Substitutions in a minibinder against a glyoxalase-family protein

The target is a Glyoxalase/Bleomycin resistance protein/Dioxygenase superfamily protein from Oxalobacteraceae.

Target sequence: MHAWLKPAIPKLASLNIERSVVFFEHLGFERVLVEPTVAMVSRGPVDIHFWLTSDASVPRATGCRVNVDDIEALYQEYLALDVVHPDDLLGDKAWGKREFSILDIDGNVLTFAAAIPAAA

Starting minibinder: PLRPVSEMSPSEILAELNEALDAGRDAEFEAILALIRDAADEKEERYRRSGEGSDAEALNNLRYARWLRRLYRIFKELLEEERQ

Predicted structure:
């Protein structure tokens, strides 16, 4: 036997920890830990960590990809919240994944991805 | 004069809002919010003029307008909280 890796936990930069946590609560995440300079939120098996920065350029350069079981259902959920990145609506991408993105309140890009279903 | 929102990417719009908010430049921040509202109004008007269809251009105008209005509401509330 050998060790199996578990899903990675993205670390996203935040300009204001509470604002990031509140934004992600609207996306269906729950707060796990909230401190003045760090926080942890989770939704199902997905954990996200935030760390405080005063440099606004950092969140614009950070982000993550998240695998999604039912990307159509998630897309409809986030579309109804008007949080989907207007330049990255749900679509099949040239690299063979079905994806859409959101921008968080500080400019981190989160991309949600799933396999393109095989033709039935 | 302020940059037109129509010439900015979504990431640039968000960056300008955050920068103005952090710096306490309330007049500039309010001006950016007004431009966001005006851009959302224009996108909705384009959607209406196109017959409110489900083609890619119509949906792009509608979704972009709604994203801009959500952004406006979020940041307007943040400004009001800071003033208290």
């Amino acid at each position: 036997m050998h060790a199996w890796l578990k899903p990675a936990i993205p670390k996203l930069a935040s300009l204001n920890i509470e604002r990031s946590v509140v934004f992600f609560e609207h996306l269906g995440f729950e707060r796990v830990l909230v401190e003045p300079t760090v926080a942890m939120v989770s939704r199902g098996p997905v954990d996200i960590h935030f760390w405080l920065t005063s440099d606004a350029s950092v969140p614009r350069a950070t982000g993550c990809r998240v695998n999604v079981d039912d990307i159509e259902a998630l897309y409809q959920e986030y579309l109804a919240l008007d949080v989907v990145h207007p330049d990255d609506l749900l679509g099949d991408k040239a690299w063979g994944k079905r994806e859409f993105s959101i921008l968080d309140i500080d400019g981190n890009v989160l991309t949600f991805a799933a396999a393109i279903p095989a033709a039935a | 004069p302020l940059r037109p929102v129509s010439e900015m990417s979504p990431s640039e719009i968000l960056a300008e809002l955050n920068e103005a908010l952090d710096a306490g430049r309330d007049a500039e921040f309010e001006a950016i919010l007004a431009l966001i509202r005006d851009a959302a109004d224009e996108k909705e008007e384009r959607y209406r003029r196109s017959g409110e269809g489900s083609d890619a251009e119509a949906l792009n105008n509608l979704r972009y307008a709604r994203w801009l209005r959500r952004l406006y509401r979020i940041f307007k509330e943040l400004l009001e909280e800071e003033r208290q």

All structures here are computer models, and all effects on binding are predicted from them rather than measured.

Step 1. The starting design, our first parent, receives A15->N, D22->E, R63->K and R70->V. Binder A15 rests against target R60, D22 grazes target L15 and R19, and R63 lies on target L79 and L89. Binder R70 meets target D82 and hydrogen-bonds to the backbone of target L81. The variant underperforms badly in silico. It cannot be placed reliably on the target, so no contacts explain the loss.

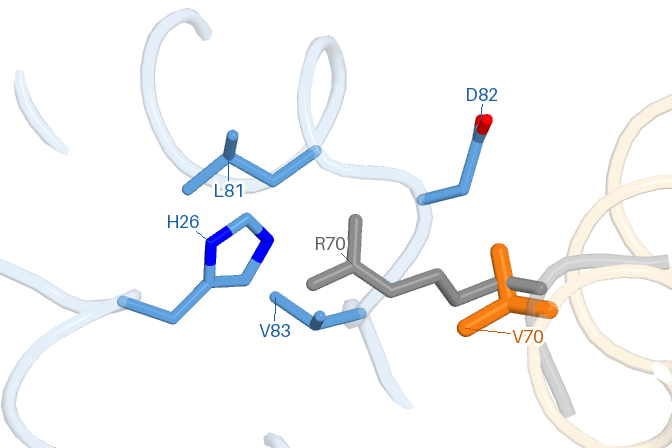
R70->V near target H26, L81, D82 and V83, with the old side chain gray, the new one orange and target residues blue. These views use one predicted model apiece and draw its polar contacts as dashes; only those that persist from model to model count as bonds in the text.

Step 2. Next come S11->V, A15->D, L21->Y and R70->Y. Binder S11 and L21 skim target L103 and R19 respectively, while A15 meets target R60 and R70 meets target L81 and D82. The set is predicted to impair binding severely. Yet V11 reaches target R60 and L103, D15 forms a salt bridge with target R60, Y21 leans on target R19, and Y70 covers target F23, D82 and V83. Losing R70's hydrogen bond may matter, but the contacts give no clear explanation.

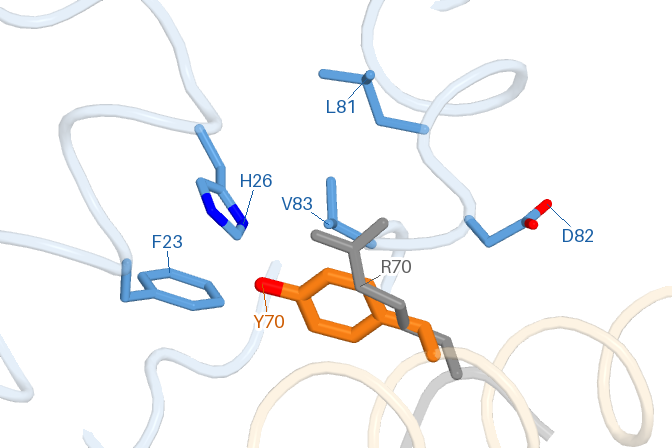
R70->Y among target F23, H26, L81, D82 and V83.

Step 3. L14->E joins R63->A, R66->Y and R70->Q. Binder L14 sits against target L103, and the arginines line target L79, L81, D82 and L89. Predicted binding falls sharply, and no dependable pose emerges. A charge placed against a target leucine is plausibly costly, though its effect is not isolated.

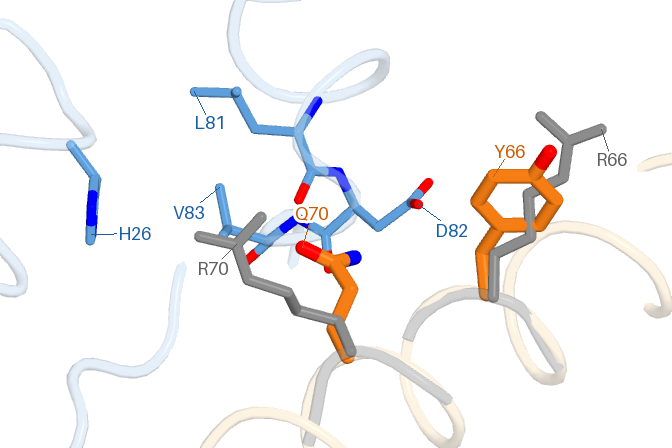
R70->Q and R66->Y overlaid on the parent's pose, near target H26, L81, D82 and V83.

Step 4. D22->A shortens a binder side chain that only brushes target L15 and R19. Predicted binding is essentially unchanged, and the parent stays. A22 makes no lasting contact, binder R70 picks up target V83, and binder I74 leaves target F23. The aspartate appears dispensable.

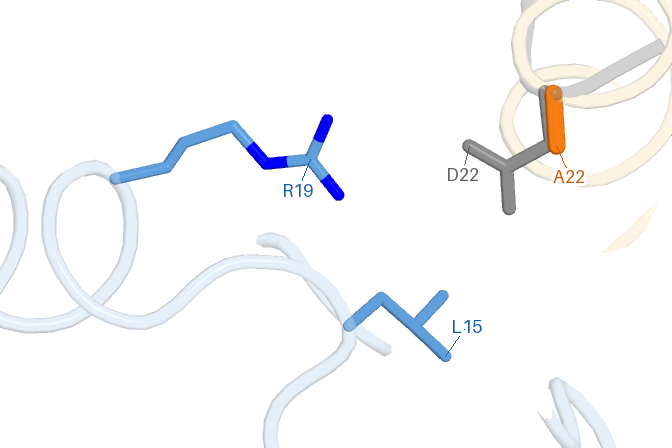
D22->A beside target L15 and R19.

Step 5. S11->D, N18->Q and R70->Y come together. Binder N18 touches target L15 and hydrogen-bonds to the backbone of target I105; S11 borders target L103, and R70 engages target L81 and D82. This variant greatly underperforms the parent in silico, with no trustworthy placement. The longer glutamine might misalign the backbone hydrogen bond, but either companion substitution could be responsible.

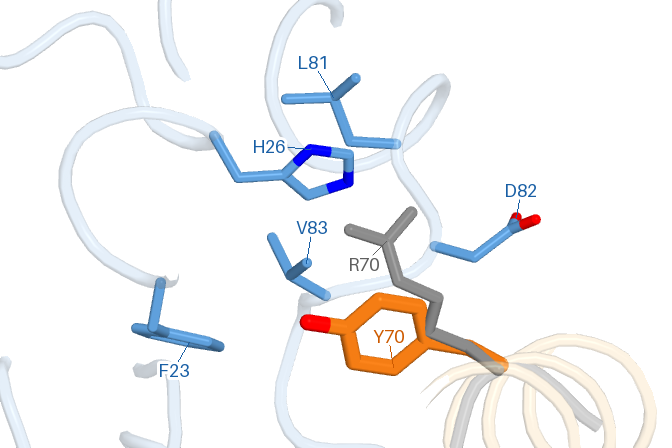
R70->Y with target F23, H26, L81, D82 and V83.

Step 6. The substitutions are P10->D, Y64->F, R66->L and R70->A. Binder P10 nestles against target H85, P86 and D87, Y64 touches target P86, and both arginines meet target D82. The combination is predicted to impair binding heavily, and its pose is uncertain. One possible cause is repulsion between the new aspartate and target D87.

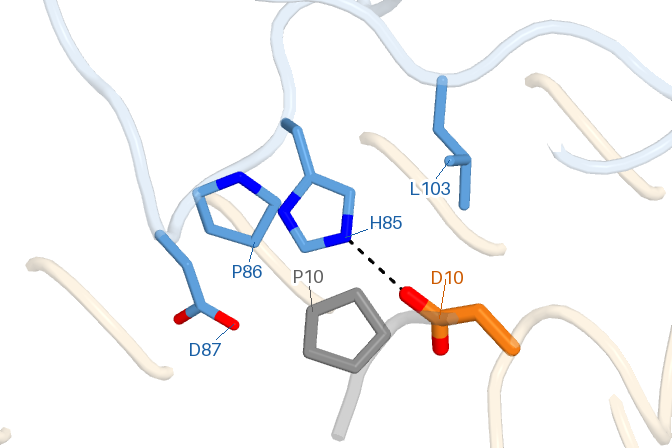
P10->D near target H85, P86, D87 and L103.

Step 7. N60->R alters a residue in the binder's third helix that lightly touches target P86. It outperforms the parent in silico and is carried forward. Binder R60 merely grazes target P86 and L89, and binder R70 loses its hydrogen bond to target L81, so these contacts do not explain the gain.

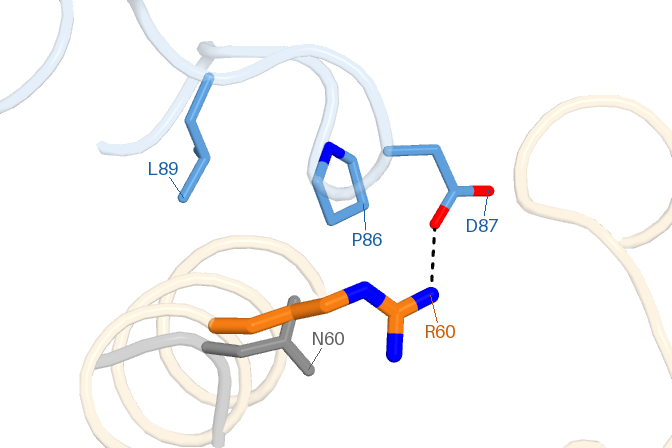
N60->R near target P86, D87 and L89.

Step 8. D22->A is applied to the new parent, in which D22 forms a salt bridge with target R19. The two designs are about level in silico, so D22 stays. The bridge disappears and binder I74 leaves target F23, while binder R70 regains its bond to target L81 and touches target V83. Either the bridge is worth little or these shifts offset it.

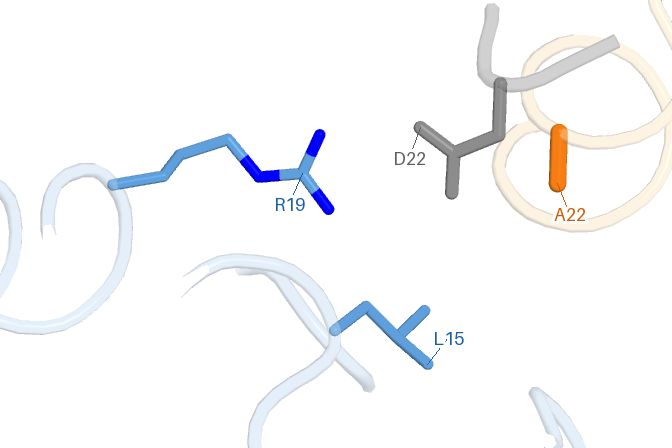
D22->A with target L15 and R19.

Step 9. R60->P replaces the binder arginine at the fringe of target P86 and L89. Predicted binding hardly moves, and arginine is retained. Proline skims target L89, and binder N18 loses a hydrogen bond it had to target R19. Since proline does about as well, the gain in step 7 probably does not depend on arginine's charge.

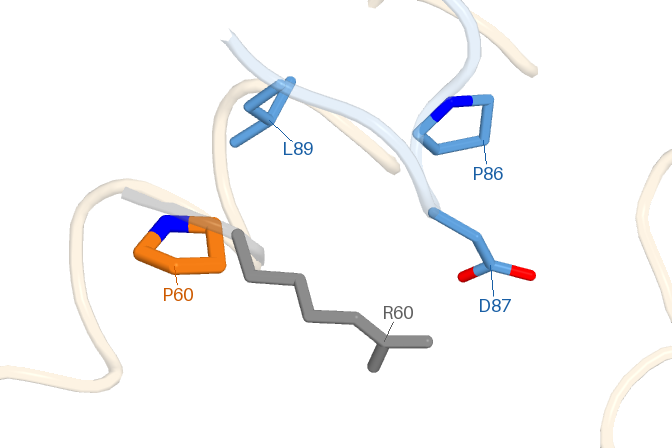
Binder R60->P near target P86, D87 and L89.

Step 10. This step combines P10->M, N18->R, R70->Y and I74->W. Binder P10 lies on the target's H85–D87 loop, N18 hydrogen-bonds to target R19 and I105, R70 meets target D82, and I74 meets target F23. In silico the variant underperforms by a wide margin and finds no convincing pose. Bulkier side chains may crowd the interface, and R18 may repel target R19.

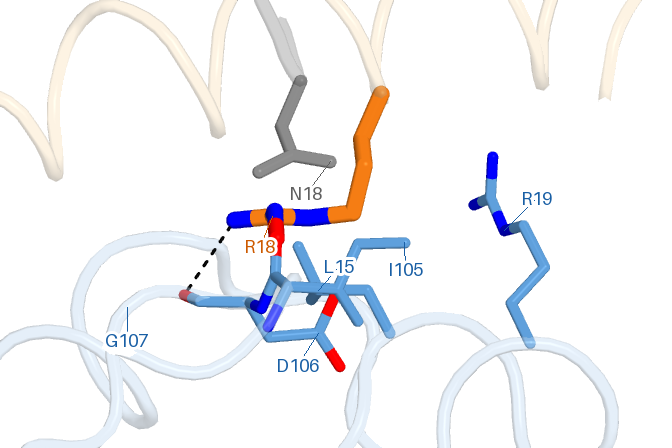
N18->R among target L15, R19, I105, D106 and G107.

Step 11. A15->L, A31->E and R63->Y span all three binder helices. A15 touches target R60, A31 has no stable contact, and R63 lies on target L79 and L89. The set is predicted to improve binding and becomes the parent. Binder L15 now spreads over target A56, S57 and R60, while Y63 sits on the same two leucines. Binder S11 gains a hydrogen bond to target R60, and R66 gains one to the backbone of target L79, plus a salt bridge with target D82. Binder D22 loses its bridge, and I74 leaves target F23. Fuller nonpolar packing at 15 and 63 is a plausible reason, though neither is tested alone.

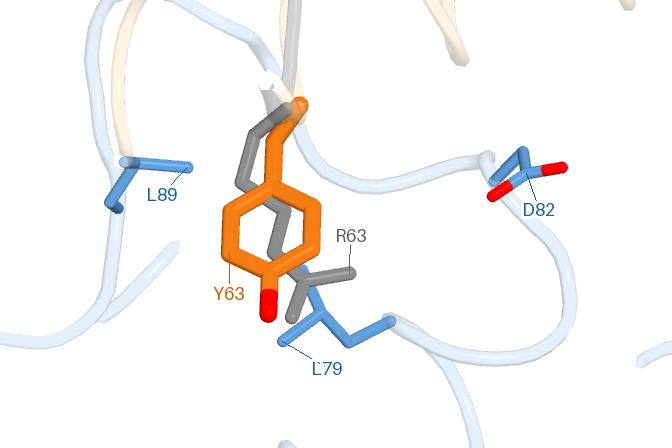
R63->Y against target L79, D82 and L89.

Step 12. E19->A removes a charge from the binder's first helix, just within reach of target A56. The variant matches the parent in silico and is set aside. Alanine keeps the same faint contact, suggesting that the glutamate adds little.

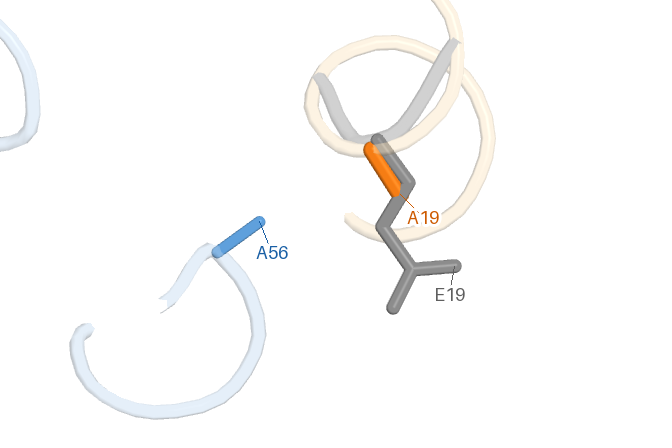
E19->A beside target A56.

Step 13. L59->Q makes a binder residue at the edge of target L89 polar. The predicted effect is neutral, so leucine stays. Glutamine still grazes target L89, although binder Y63 loses that contact and R66 loses its hydrogen bond to target L79. Neither interaction seems essential.

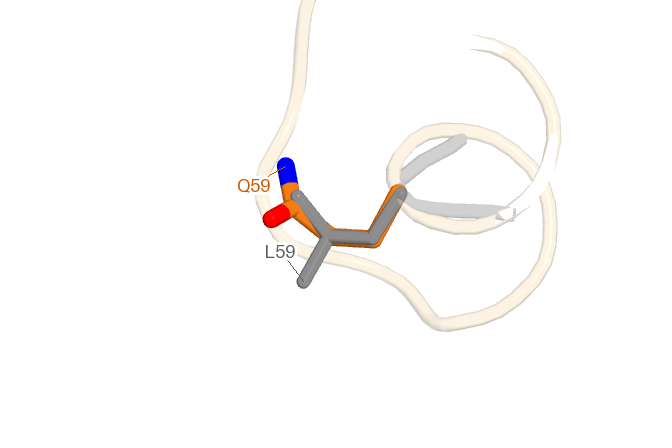
L59->Q, with no target residue close enough to draw.

Step 14. A56->E, Y63->R and E82->A are made together in the binder. Only Y63 consistently touches the target, at L79 and L89. The variant underperforms in silico and is dropped. Arginine still reaches both leucines, but binder R66 loses its hydrogen bond to target L79 and its bridge to target D82. Together with step 11, this suggests that an aromatic ring suits the leucine patch better than a charged chain, though the other substitutions may contribute.

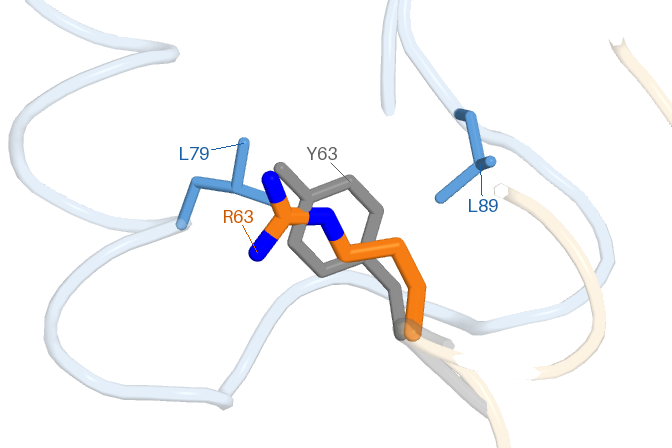
Y63->R against target L79 and L89.

Step 15. The binder receives P1->S, E19->A, R70->N and Y72->H. P1 and Y72 have no regular target partner, E19 skims target A56, and R70 hydrogen-bonds to target L81 while touching target D82 and V83. Predicted binding improves, and all four are carried forward. N70 rests on target D82 and hydrogen-bonds to its backbone; the other three gain no contacts. A short amide may fit this loop better, but indirect effects from the rest cannot be excluded.

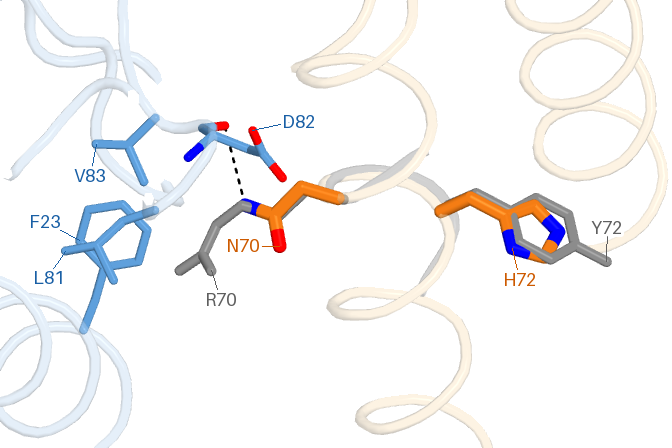
R70->N and Y72->H, with target F23, L81, D82 and V83.

Step 16. F29->L and A58->S, at binder positions with no persistent contact, accompany L59->Q beside target L89. The result is on par with the parent in silico and is not adopted. Q59 remains peripheral, and binder D22 recovers its salt bridge with target R19, which again seems to matter little.

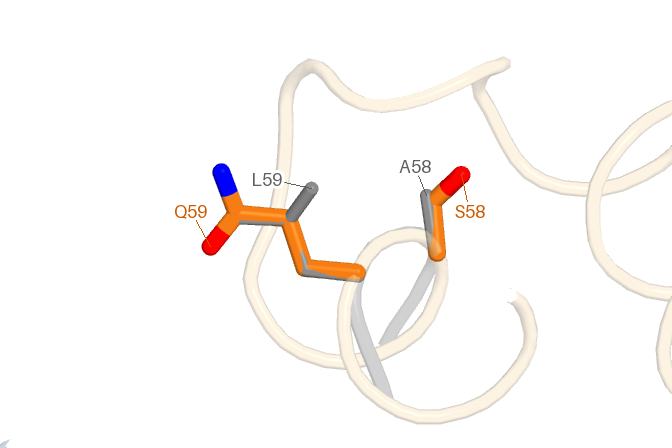
L59->Q and A58->S, with no target residue near enough to show.

Step 17. A56->P changes a residue in the binder's third helix that has no stable target contact. Binding is predicted to stay about the same, and the parent is kept. Proline makes no contact either, and may be tolerated because it lies near the start of the helix.

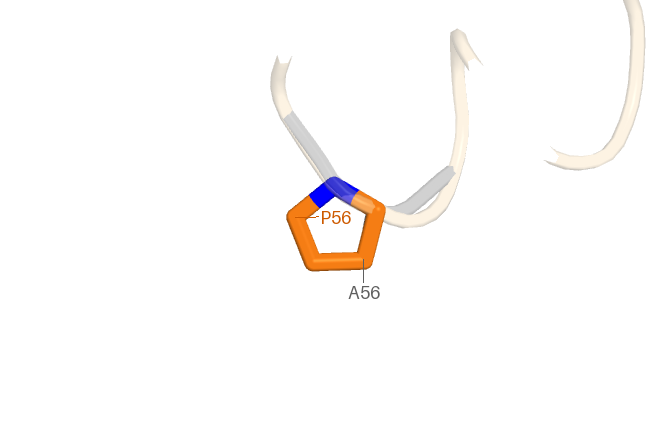
Binder A56->P, with no target residue within drawing range.

The best design is the one from step 15, which far outperforms the start in silico and has a confidently modelled interface. It carries P1->S, A15->L, E19->A, A31->E, N60->R, R63->Y, R70->N and Y72->H.

Final sequence: SLRPVSEMSPSEILLELNAALDAGRDAEFEEILALIRDAADEKEERYRRSGEGSDAEALRNLYYARWLRNLHRIFKELLEEERQ

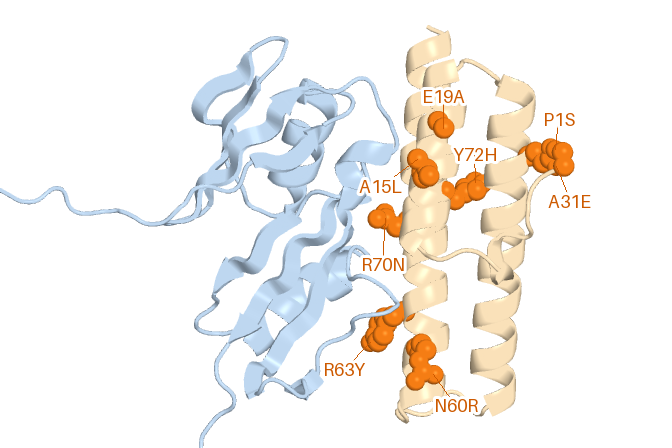
The final complex, with the target pale blue, the binder pale orange and side chains that differ from the start as orange spheres.

The predictions favor a largely nonpolar face on the binder's first and third helices. In the first, P10 fits the target's H85–D87 loop, L14 meets target L103, and leucine at 15 covers target A56, S57 and R60. In the third, aromatic Y63 lies on target L79 and L89, Y64 and W67 gather around target P86, I74 and F75 meet target I105, and L78 leans on target R19. Several of these positions are never varied, so their support is structural only.

Among polar contacts, the favored design uses short amides to reach the target's backbone, N18 at target I105 and N70 at target D82, with S11 bonding to target R60 and R66 resting on target D82. Binder position 60 does better in silico with arginine than asparagine, though proline serves similarly. Binder positions 19, 22, 56 and 59 tolerate the single substitutions tried, and a salt bridge to target R19 brings no evident benefit. The predictions disfavor the combinations that put acidic residues at 10, 11, 14 or 15, enlarge N18, place tyrosine at 70 or return arginine to 63, although none of these substitutions is tested alone.